Biochemist: The target is the GlcG protein: MQTTLNLGEAEARLAIDACVHALKTRGKAGVVAVGDSHGELLALWRTDGCALPPIVIAQNKVYTAARVRGPSGDLGRAAQIDGSDVHYHGDARYVGWDGGAPVIYNGQCIGAVAVSGLSGVEDLEIAHIGITAILNSLDA

The starting antibody Fv, with its heavy (HC) and light (LC) chains each numbered sequentially, is: VH: EVQLQQSGAELVKPGASVKLSCTASGFTKPFRNMHWVKQRPEQGLEWIGRIFTLKDETKYDPKFQGKATITADTSSNTAYLQLSSLTSEDTAVYYCARLYGESYWGQGTTLTVSS VL: DIVLTQSQKFMSTSVGDRVSVTCKASQNVYFDLAWYQQKPGQSPKALIYSATFRASGVPDRFTGSGSGTDFTLTISNVQSEDLAEYFCQQDYSFPFTFGGGTKLEIK

Backbone model:
Amino acid sequence: MQTTLNLGEAEARLAIDACVHALKTRGKAGVVAVGDSHGELLALWRTDGCALPPIVIAQNKVYTAARVRGPSGDLGRAAQIDGSDVHYHGDARYVGWDGGAPVIYNGQCIGAVAVSGLSGVEDLEIAHIGITAILNSLDA
Amino acid sequence: EVQLQQSGAELVKPGASVKLSCTASGFTKPFRNMHWVKQRPEQGLEWIGRIFTLKDETKYDPKFQGKATITADTSSNTAYLQLSSLTSEDTAVYYCARLYGESYWGQGTTLTVSS
Amino acid sequence: DIVLTQSQKFMSTSVGDRVSVTCKASQNVYFDLAWYQQKPGQSPKALIYSATFRASGVPDRFTGSGSGTDFTLTISNVQSEDLAEYFCQQDYSFPFTFGGGTKLEIK
């Protein structure tokens, strides 16, 4: 029998608020997604002015990051190196783009945060702002 | 007025053991993680390990495996570092710290191992 | 183990100057890097966490930048009280590791 630690709705709200604040402060629009340790959705927020494709993409970045326990872009980079394809997972919810990362707490993945709508670098940077808000709250 | 209060300086003989303490106060929640860090002059800072109280789980730098034992008493919000089989290499200042997000450090405990 | 290298062990500067302390990680730590200040006889004090976030009570002349493997702590308008040693630390993976430190001297 194993127990797992997971993000709850309170942690998801903290991450959403931090990421959305960062988007607004930068004058940007995007979608923020937060998932549990399995990559299942806890919260989704779309700012006004964001295009439609990021809605699904942000969720898929969360799914990917939680399941591989690493940044979603690493999955795509690994596929390029190996000459393989992200779709070989047989699961359409995987994506190989940067912008999602797991919440690692004491060596465990307890959830994931992702942003979509900007460049992969900026998406990941903002997602990390949300992750930092969660981690800071757990030991404060 | 958050605070990590460490036990006082120790002077001990080689081969003995010592148990250092660190009590957290002023925080809104009991600590879930407590880290221990060793500092010697000219050697810098070395992470010893940490205890994760929610799973009663410890992790150590391999260099301290067998030397250090980290425990906690959650009822008193206190963490402990026990060092065994002391040698002159264990002479150092030992800090407890909370290292996720904003970090907080104790004042340090000086351990001197001398004949 | 992730090695953090602070290539300058000593730096000398003057009040009012701008100084940058660098830290290079041996592998990608993303944003999981902190900066500490330690004055003689004192415990380390948090300056920056998560690469860029200023800890509570830290003057805004201290800024952190970088991600991945290359990180910088910048002190603008250096003050006499900034005489200290500065360490980087990664909290990406166990064992957590520290840089060797950079001692800042004020002329």
């Amino acid at each position: 029998m194993q127990t797992t630690l997971n993000l709850g709705e309170a942690e998801a709200r903290l991450a959403i608020d931090a990421c959305v604040h960062a988007l607004k402060t930068r004058g940007k629009a995007g979608v923020v997604a937060v998932g549990d340790s399995h990559g299942e959705l806890l919260a989704l927020w779309r700012t006004d002015g964001c295009a439609l494709p990021p809605i699904v993409i942000a969720q898929n970045k969360v799914y990917t990051a939680a399941r591989v326990r690493g940044p979603s872009g690493d999955l795509g980079r690994a596929a390029q190196i190996d000459g393989s394809d992200v779709h070989y997972h047989g699961d359409a919810r995987y994506v190989g783009w940067d912008g999602g990362a797991p919440v690692i707490y004491n060596g465990q993945c307890i959830g994931a945060v992702a942003v979509s709508g900007l460049s992969g670098v900026e998406d990941l940077e903002i997602a990390h702002i949300g992750i930092t808000a969660i981690l800071n709250s757990l030991d404060a | 007025e958050v605070q990590l209060q460490q036990s006082g300086a120790e002077l001990v003989k080689p081969g003995a053991s010592v148990k250092l303490s660190c009590t957290a106060s002023g925080f809104t929640k009991p600590f879930r993680n407590m880290h221990w860090v060793k500092q010697r002059p000219e050697q810098g800072l070395e992470w010893i390990g940490r205890i994760f109280t929610l799973k009663d789980e410890t992790k150590y730098d391999p260099k301290f495996q067998g030397k250090a034992t980290i425990t906690a008493d959650t009822s008193s919000n206190t963490a402990y570092l026990q060092l065994s089989s002391l040698t002159s290499e264990d002479t150092a200042v030992y800090y407890c710290a909370r290292l996720y997000g904003e970090s907080y450090w104790g004042q340090g405990t000086t351990l001197t191992v001398s004949s | 183990d992730i090695v953090l290298t602070q290539s300058q062990k000593f730096m000398s500067t003057s009040v009012g100057d701008r100084v940058s302390v660098t830290c290079k990680a041996s592998q990608n730590v993303y944003f999981d890097l902190a900066w500490y200040q330690q004055k003689p006889g004192q415990s380390p004090k948090a300056l920056i966490y998560s690469a860029t976030f200023r800890a509570s009570g830290v003057p805004d002349r201290f800024t952190g930048s970088g991600s991945g493997t290359d990180f910088t702590l910048t002190i603008s308008n250096v003050q006499s009280e900034d005489l200290a040693e500065y360490f980087c630390q990664q909290d990406y993976s166990f064992p957590f590791t520290f840089g060797g430190g950079t001692k800042l001297e004020i002329k």

Structural biologist: Every structure and effect here is predicted, and none comes from a measurement.

Biochemist: What does LC Y30K do?

Structural biologist: It is expected to hurt. LC Tyr30 rests against target Pro71 and hydrogen-bonds to Asp74. Lysine might seem to suit that acid, but the variant cannot be placed reliably, so the ring may matter.

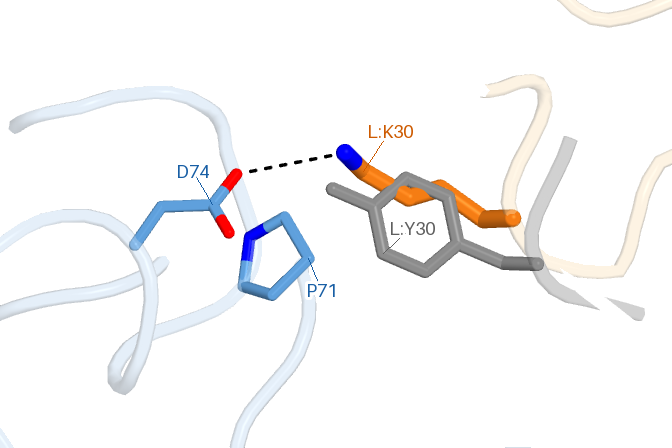
LC Y30K beside target Pro71 and Asp74, with the old side chain gray, the new one orange and target residues blue. These views use one predicted model apiece and draw its polar contacts as dashes; some don't hold up in repeat predictions, and the text doesn't count them.

Biochemist: And HC G101K?

Structural biologist: That is predicted to strengthen binding, and it becomes the incumbent, the design we build on. Glycine only grazes target Asn136, whereas lysine packs against Leu135 and Asn136, probably using its long hydrocarbon stem. HC Phe52 also gains contact with target Leu5.

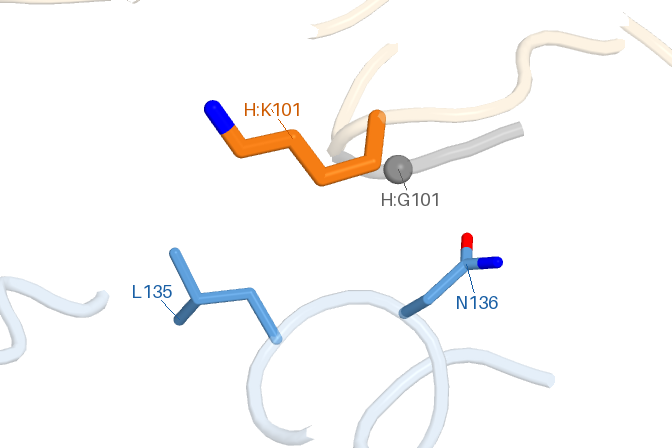
HC G101K beside target Leu135 and Asn136.

Biochemist: What about HC K55L + LC F53A?

Structural biologist: Predicted binding is essentially unchanged, so the incumbent stays. HC Lys55 gives up a hydrogen bond to target Gln108, and LC Phe53 its packing against target Ile129 and Thr132. Neither replacement makes a lasting contact, suggesting those interactions are dispensable here.

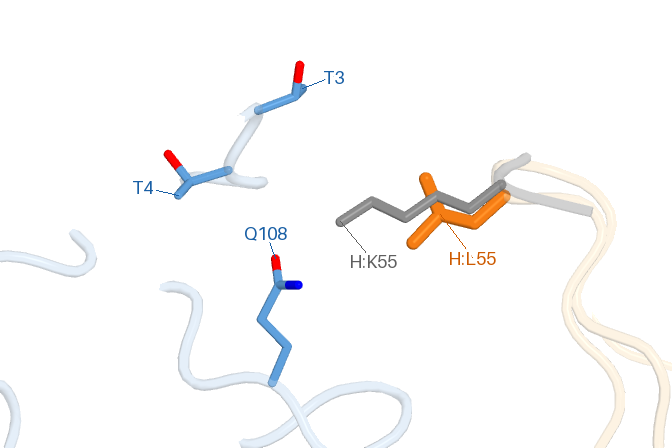
HC K55L near target Thr3, Thr4 and Gln108.

Biochemist: How does HC R98G fare?

Structural biologist: It is expected to make little difference and is not kept. Arginine's hydrogen bond to the backbone of target Asp139 disappears, but HC Asn33 now packs against that residue, perhaps compensating.

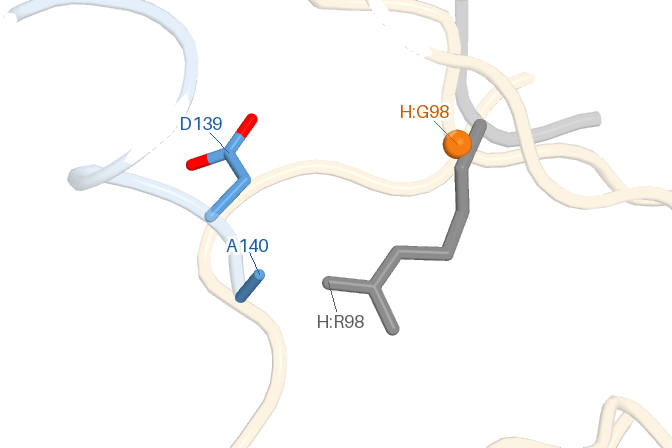
HC R98G near target Asp139 and Ala140.

Biochemist: And HC E102D?

Structural biologist: This mutation is predicted to weaken binding. Glutamate hardly reaches target Asn136, while the shorter aspartate hydrogen-bonds to it through its own backbone. The contacts don't explain the setback.

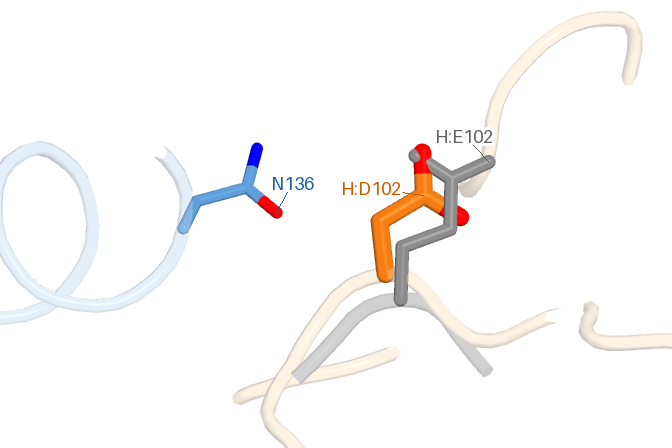
HC E102D beside target Asn136.

Biochemist: What happens with LC F31V?

Structural biologist: Valine is expected to hurt. LC Phe31 lies across Leu124, Glu125 and His128 on a target helix. Valine reaches only His128, apparently too small to cover that surface.

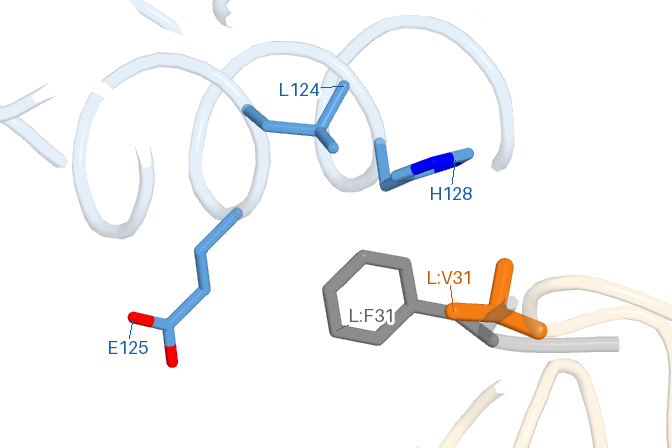
LC F31V against target Leu124, Glu125 and His128.

Biochemist: And HC F52L + HC K55R?

Structural biologist: Together they are predicted to weaken binding sharply. In the incumbent, HC Phe52 sits against target Leu5, Tyr105 and Asn106, and HC Lys55 hydrogen-bonds to target Gln108. The variant has no dependable binding position. Losing the ring is a plausible cause, but neither mutation is tested alone.

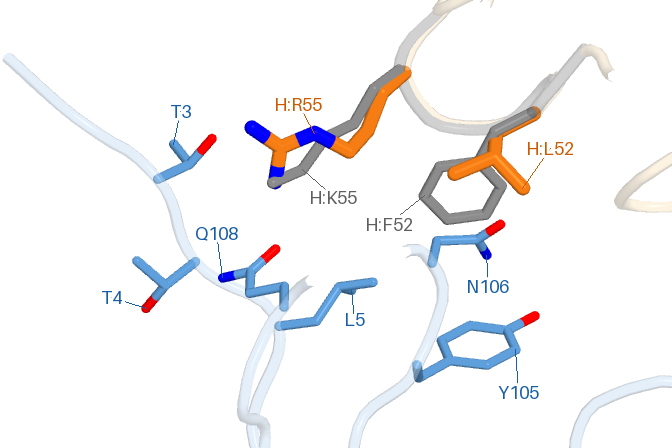
HC F52L + HC K55R laid onto the incumbent's pose, near target Leu5, Tyr105, Asn106 and Gln108.

Biochemist: What does LC F31L give?

Structural biologist: It is expected to hurt, so phenylalanine stays. Like valine, leucine touches only target His128. Packing also disappears between HC Phe52 and target Leu5, and between LC Ser50 and target Thr132. This helix seems to need a broad, flat ring, beyond simple hydrophobicity.

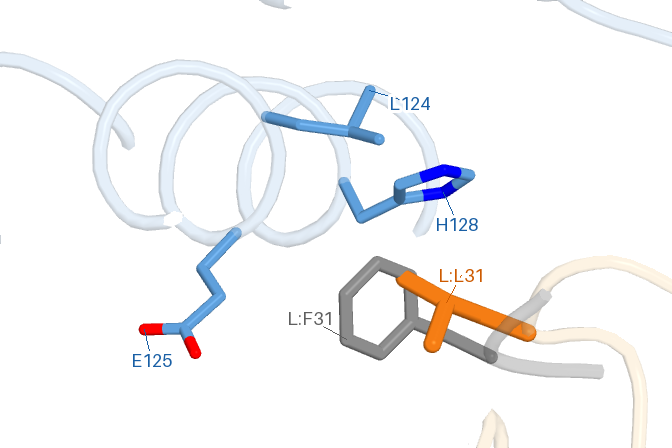
LC F31L against target Leu124, Glu125 and His128.

Biochemist: How about HC Y100I + LC F94Y?

Structural biologist: The pair is expected to help, and both are carried forward. HC Tyr100 only skims the target, while isoleucine settles against its Tyr105, Leu135 and Asp139, perhaps because a compact, branched shape fits better. At LC 94, adding a hydroxyl turns packing against target Asn106 into a hydrogen bond. LC Tyr49 also gains contact with target Asn136. Either mutation could be responsible.

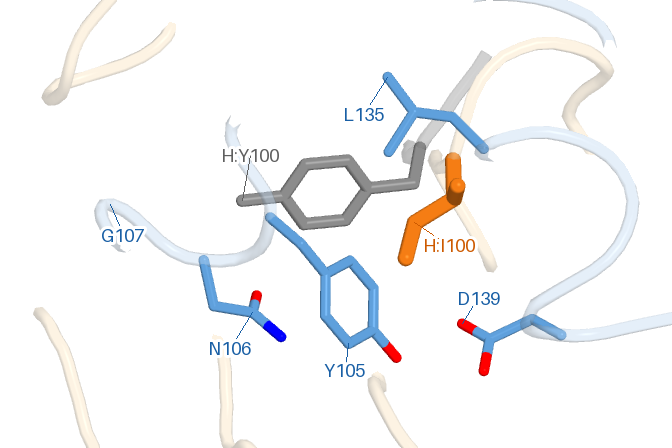
HC Y100I among target Tyr105, Asn106, Leu135 and Asp139.

Biochemist: And HC R32H + HC R50F?

Structural biologist: This variant is predicted to strengthen binding and becomes the incumbent. HC 32 switches its hydrogen bond from the target's Leu138 backbone to Tyr105. HC Phe50 packs against target Asn106, as arginine did.

Nearby, HC Asn33 trades hydrogen bonds to target Tyr105 and Asn106 for packing against Asn106. New hydrogen bonds join HC Lys55 to the target's Thr3 backbone and HC Glu57 to target Gln108. Rings may suit this region better than flexible, charged arginines, though their contributions cannot be separated.

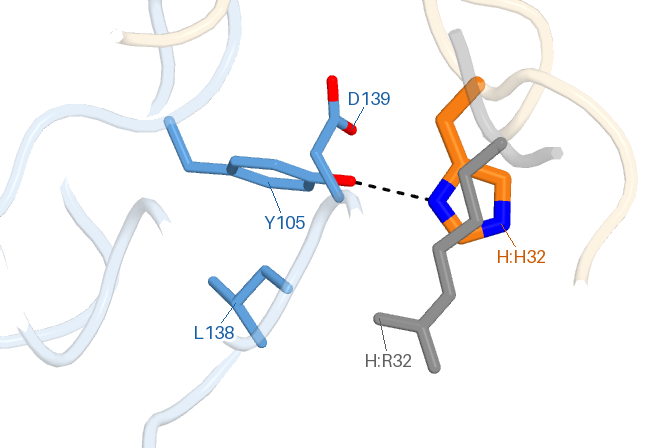
HC R32H near target Tyr105, Leu138 and Asp139.

Biochemist: What about HC R98H + LC Y30W?

Structural biologist: They are expected to hurt badly. In the incumbent, HC Arg98 engages target Asp139 through packing, a salt bridge and a hydrogen bond to its backbone. LC Tyr30 touches target Pro71 and Leu124 and hydrogen-bonds to Asp74. No convincing complex emerges for the variant. Histidine is shorter and mostly neutral, and tryptophan is bulkier and lacks the hydroxyl, so either could be at fault.

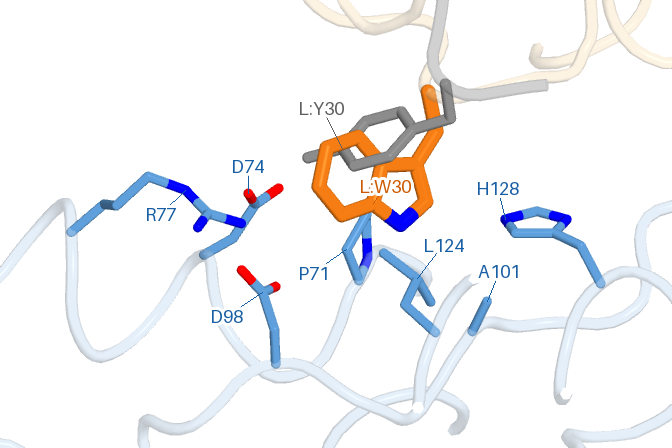
LC Y30W near target Pro71, Asp74, Arg77 and Leu124.

Biochemist: And LC Y30L + LC S50P?

Structural biologist: Binding is predicted to weaken greatly, again without a reliable placement. Leucine cannot reproduce tyrosine's hydrogen bond to target Asp74. LC Ser50 packs against and hydrogen-bonds to target Thr132, and proline removes its hydroxyl while constraining the loop. Both changes may contribute.

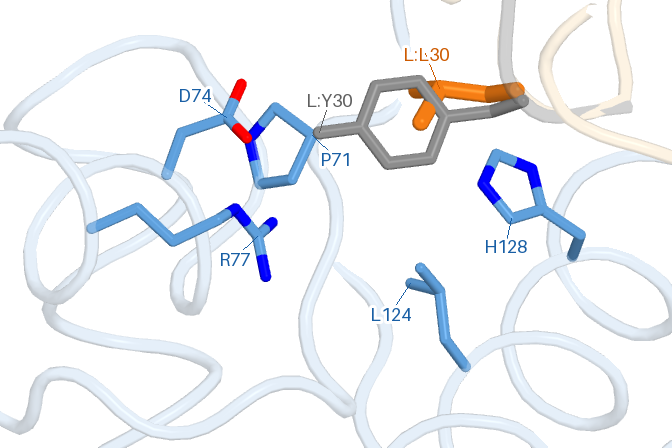
LC Y30L laid onto the incumbent's pose, near target Pro71, Asp74 and Leu124.

Biochemist: What does HC F52I do?

Structural biologist: This single mutation is expected to hurt severely. Phenylalanine spans target Leu5, Tyr105, Asn106 and Gln108, while isoleucine retains only Asn106. HC Asn33 gains a hydrogen bond to target Asn106 but loses one to Asp139. The bonds from HC Lys55 to target Thr3 and HC Glu57 to target Gln108 also vanish, suggesting the ring helps position its neighbors.

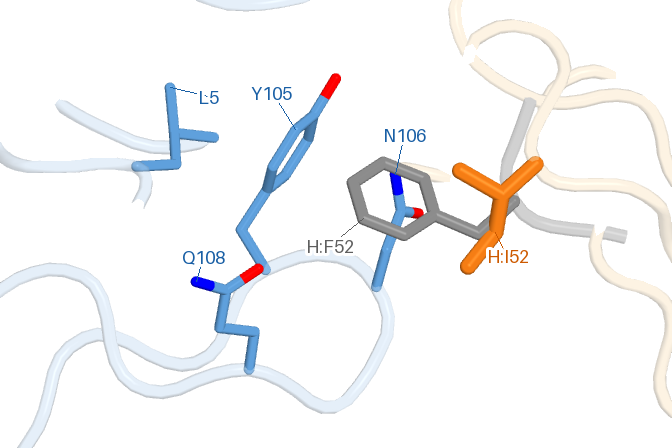
HC F52I among target Leu5, Tyr105, Asn106 and Gln108.

Biochemist: How does LC F31V + LC Y94R fare?

Structural biologist: It is predicted to weaken binding substantially. Valine again keeps only target His128. LC Tyr94, which now lies against target Gly107 and hydrogen-bonds to its backbone, gives way to an arginine touching target Asn106. Valine is unfavorable alone in an earlier background, but arginine's share is unclear.

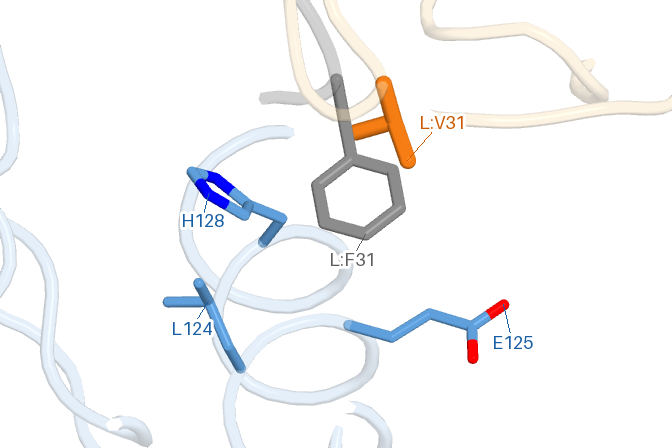
LC F31V beside target Leu124, Glu125 and His128.

Biochemist: And HC K55L + HC I100Y?

Structural biologist: The combination is expected to hurt. Leucine packs against target Thr3 and Gln108 but loses lysine's hydrogen bonds to them. Tyrosine keeps target Leu135 and hydrogen-bonds to the Ile104 backbone, but gives up packing against Tyr105 and Asp139. Hydrogen bonds also go from HC Thr28 to target Ala140, and from HC Asn33 and Arg98 to target Asp139. Since HC K55L appears earlier in a neutral pair, tyrosine is the likelier cause, though that is unproven.

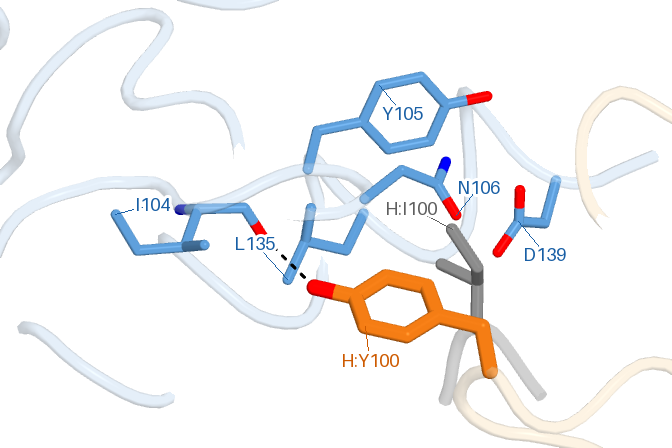
HC I100Y among target Ile104, Tyr105, Leu135 and Asp139.

Biochemist: Which design comes out best?

Structural biologist: The one carrying HC R32H + HC R50F + HC Y100I + HC G101K + LC F94Y. Together these are predicted to strengthen binding greatly over the start, with a confidently modelled interface.

Its sequence is: VH: EVQLQQSGAELVKPGASVKLSCTASGFTKPFHNMHWVKQRPEQGLEWIGFIFTLKDETKYDPKFQGKATITADTSSNTAYLQLSSLTSEDTAVYYCARLIKESYWGQGTTLTVSS VL: DIVLTQSQKFMSTSVGDRVSVTCKASQNVYFDLAWYQQKPGQSPKALIYSATFRASGVPDRFTGSGSGTDFTLTISNVQSEDLAEYFCQQDYSYPFTFGGGTKLEIK

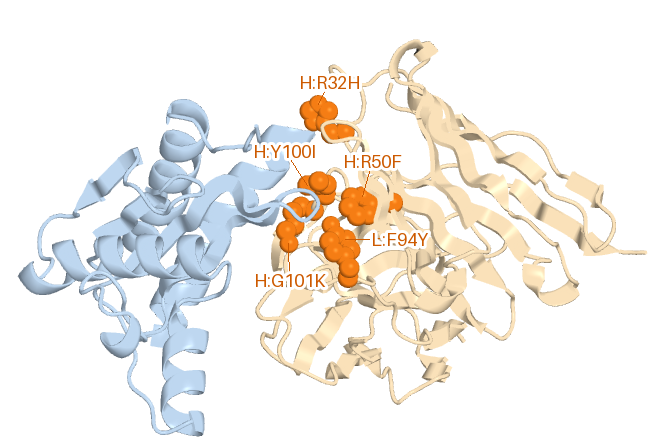
The whole final complex, with the target pale blue, the binder pale orange and side chains that differ from the start as orange spheres.

Biochemist: So what does this target want from a binder?

Structural biologist: The predictions favor aromatic anchors: HC Phe52 against target Leu5 and the Tyr105 to Gln108 turn, LC Phe31 along the target's Leu124 to His128 helix, and LC Tyr30 at target Pro71 and Asp74. They also favor packing against target Leu135, supplied by compact HC Ile100 and long HC Lys101. HC His32, HC Phe50 and LC Tyr94 offer rings and hydrogen bonds around the turn, though their support comes only from paired mutations.

HC Lys55, HC Arg98 and LC Phe53 look more tolerant, at least in an earlier background. The predictions argue against shortening HC Glu102 and, above all, against replacing the anchoring rings with aliphatic side chains.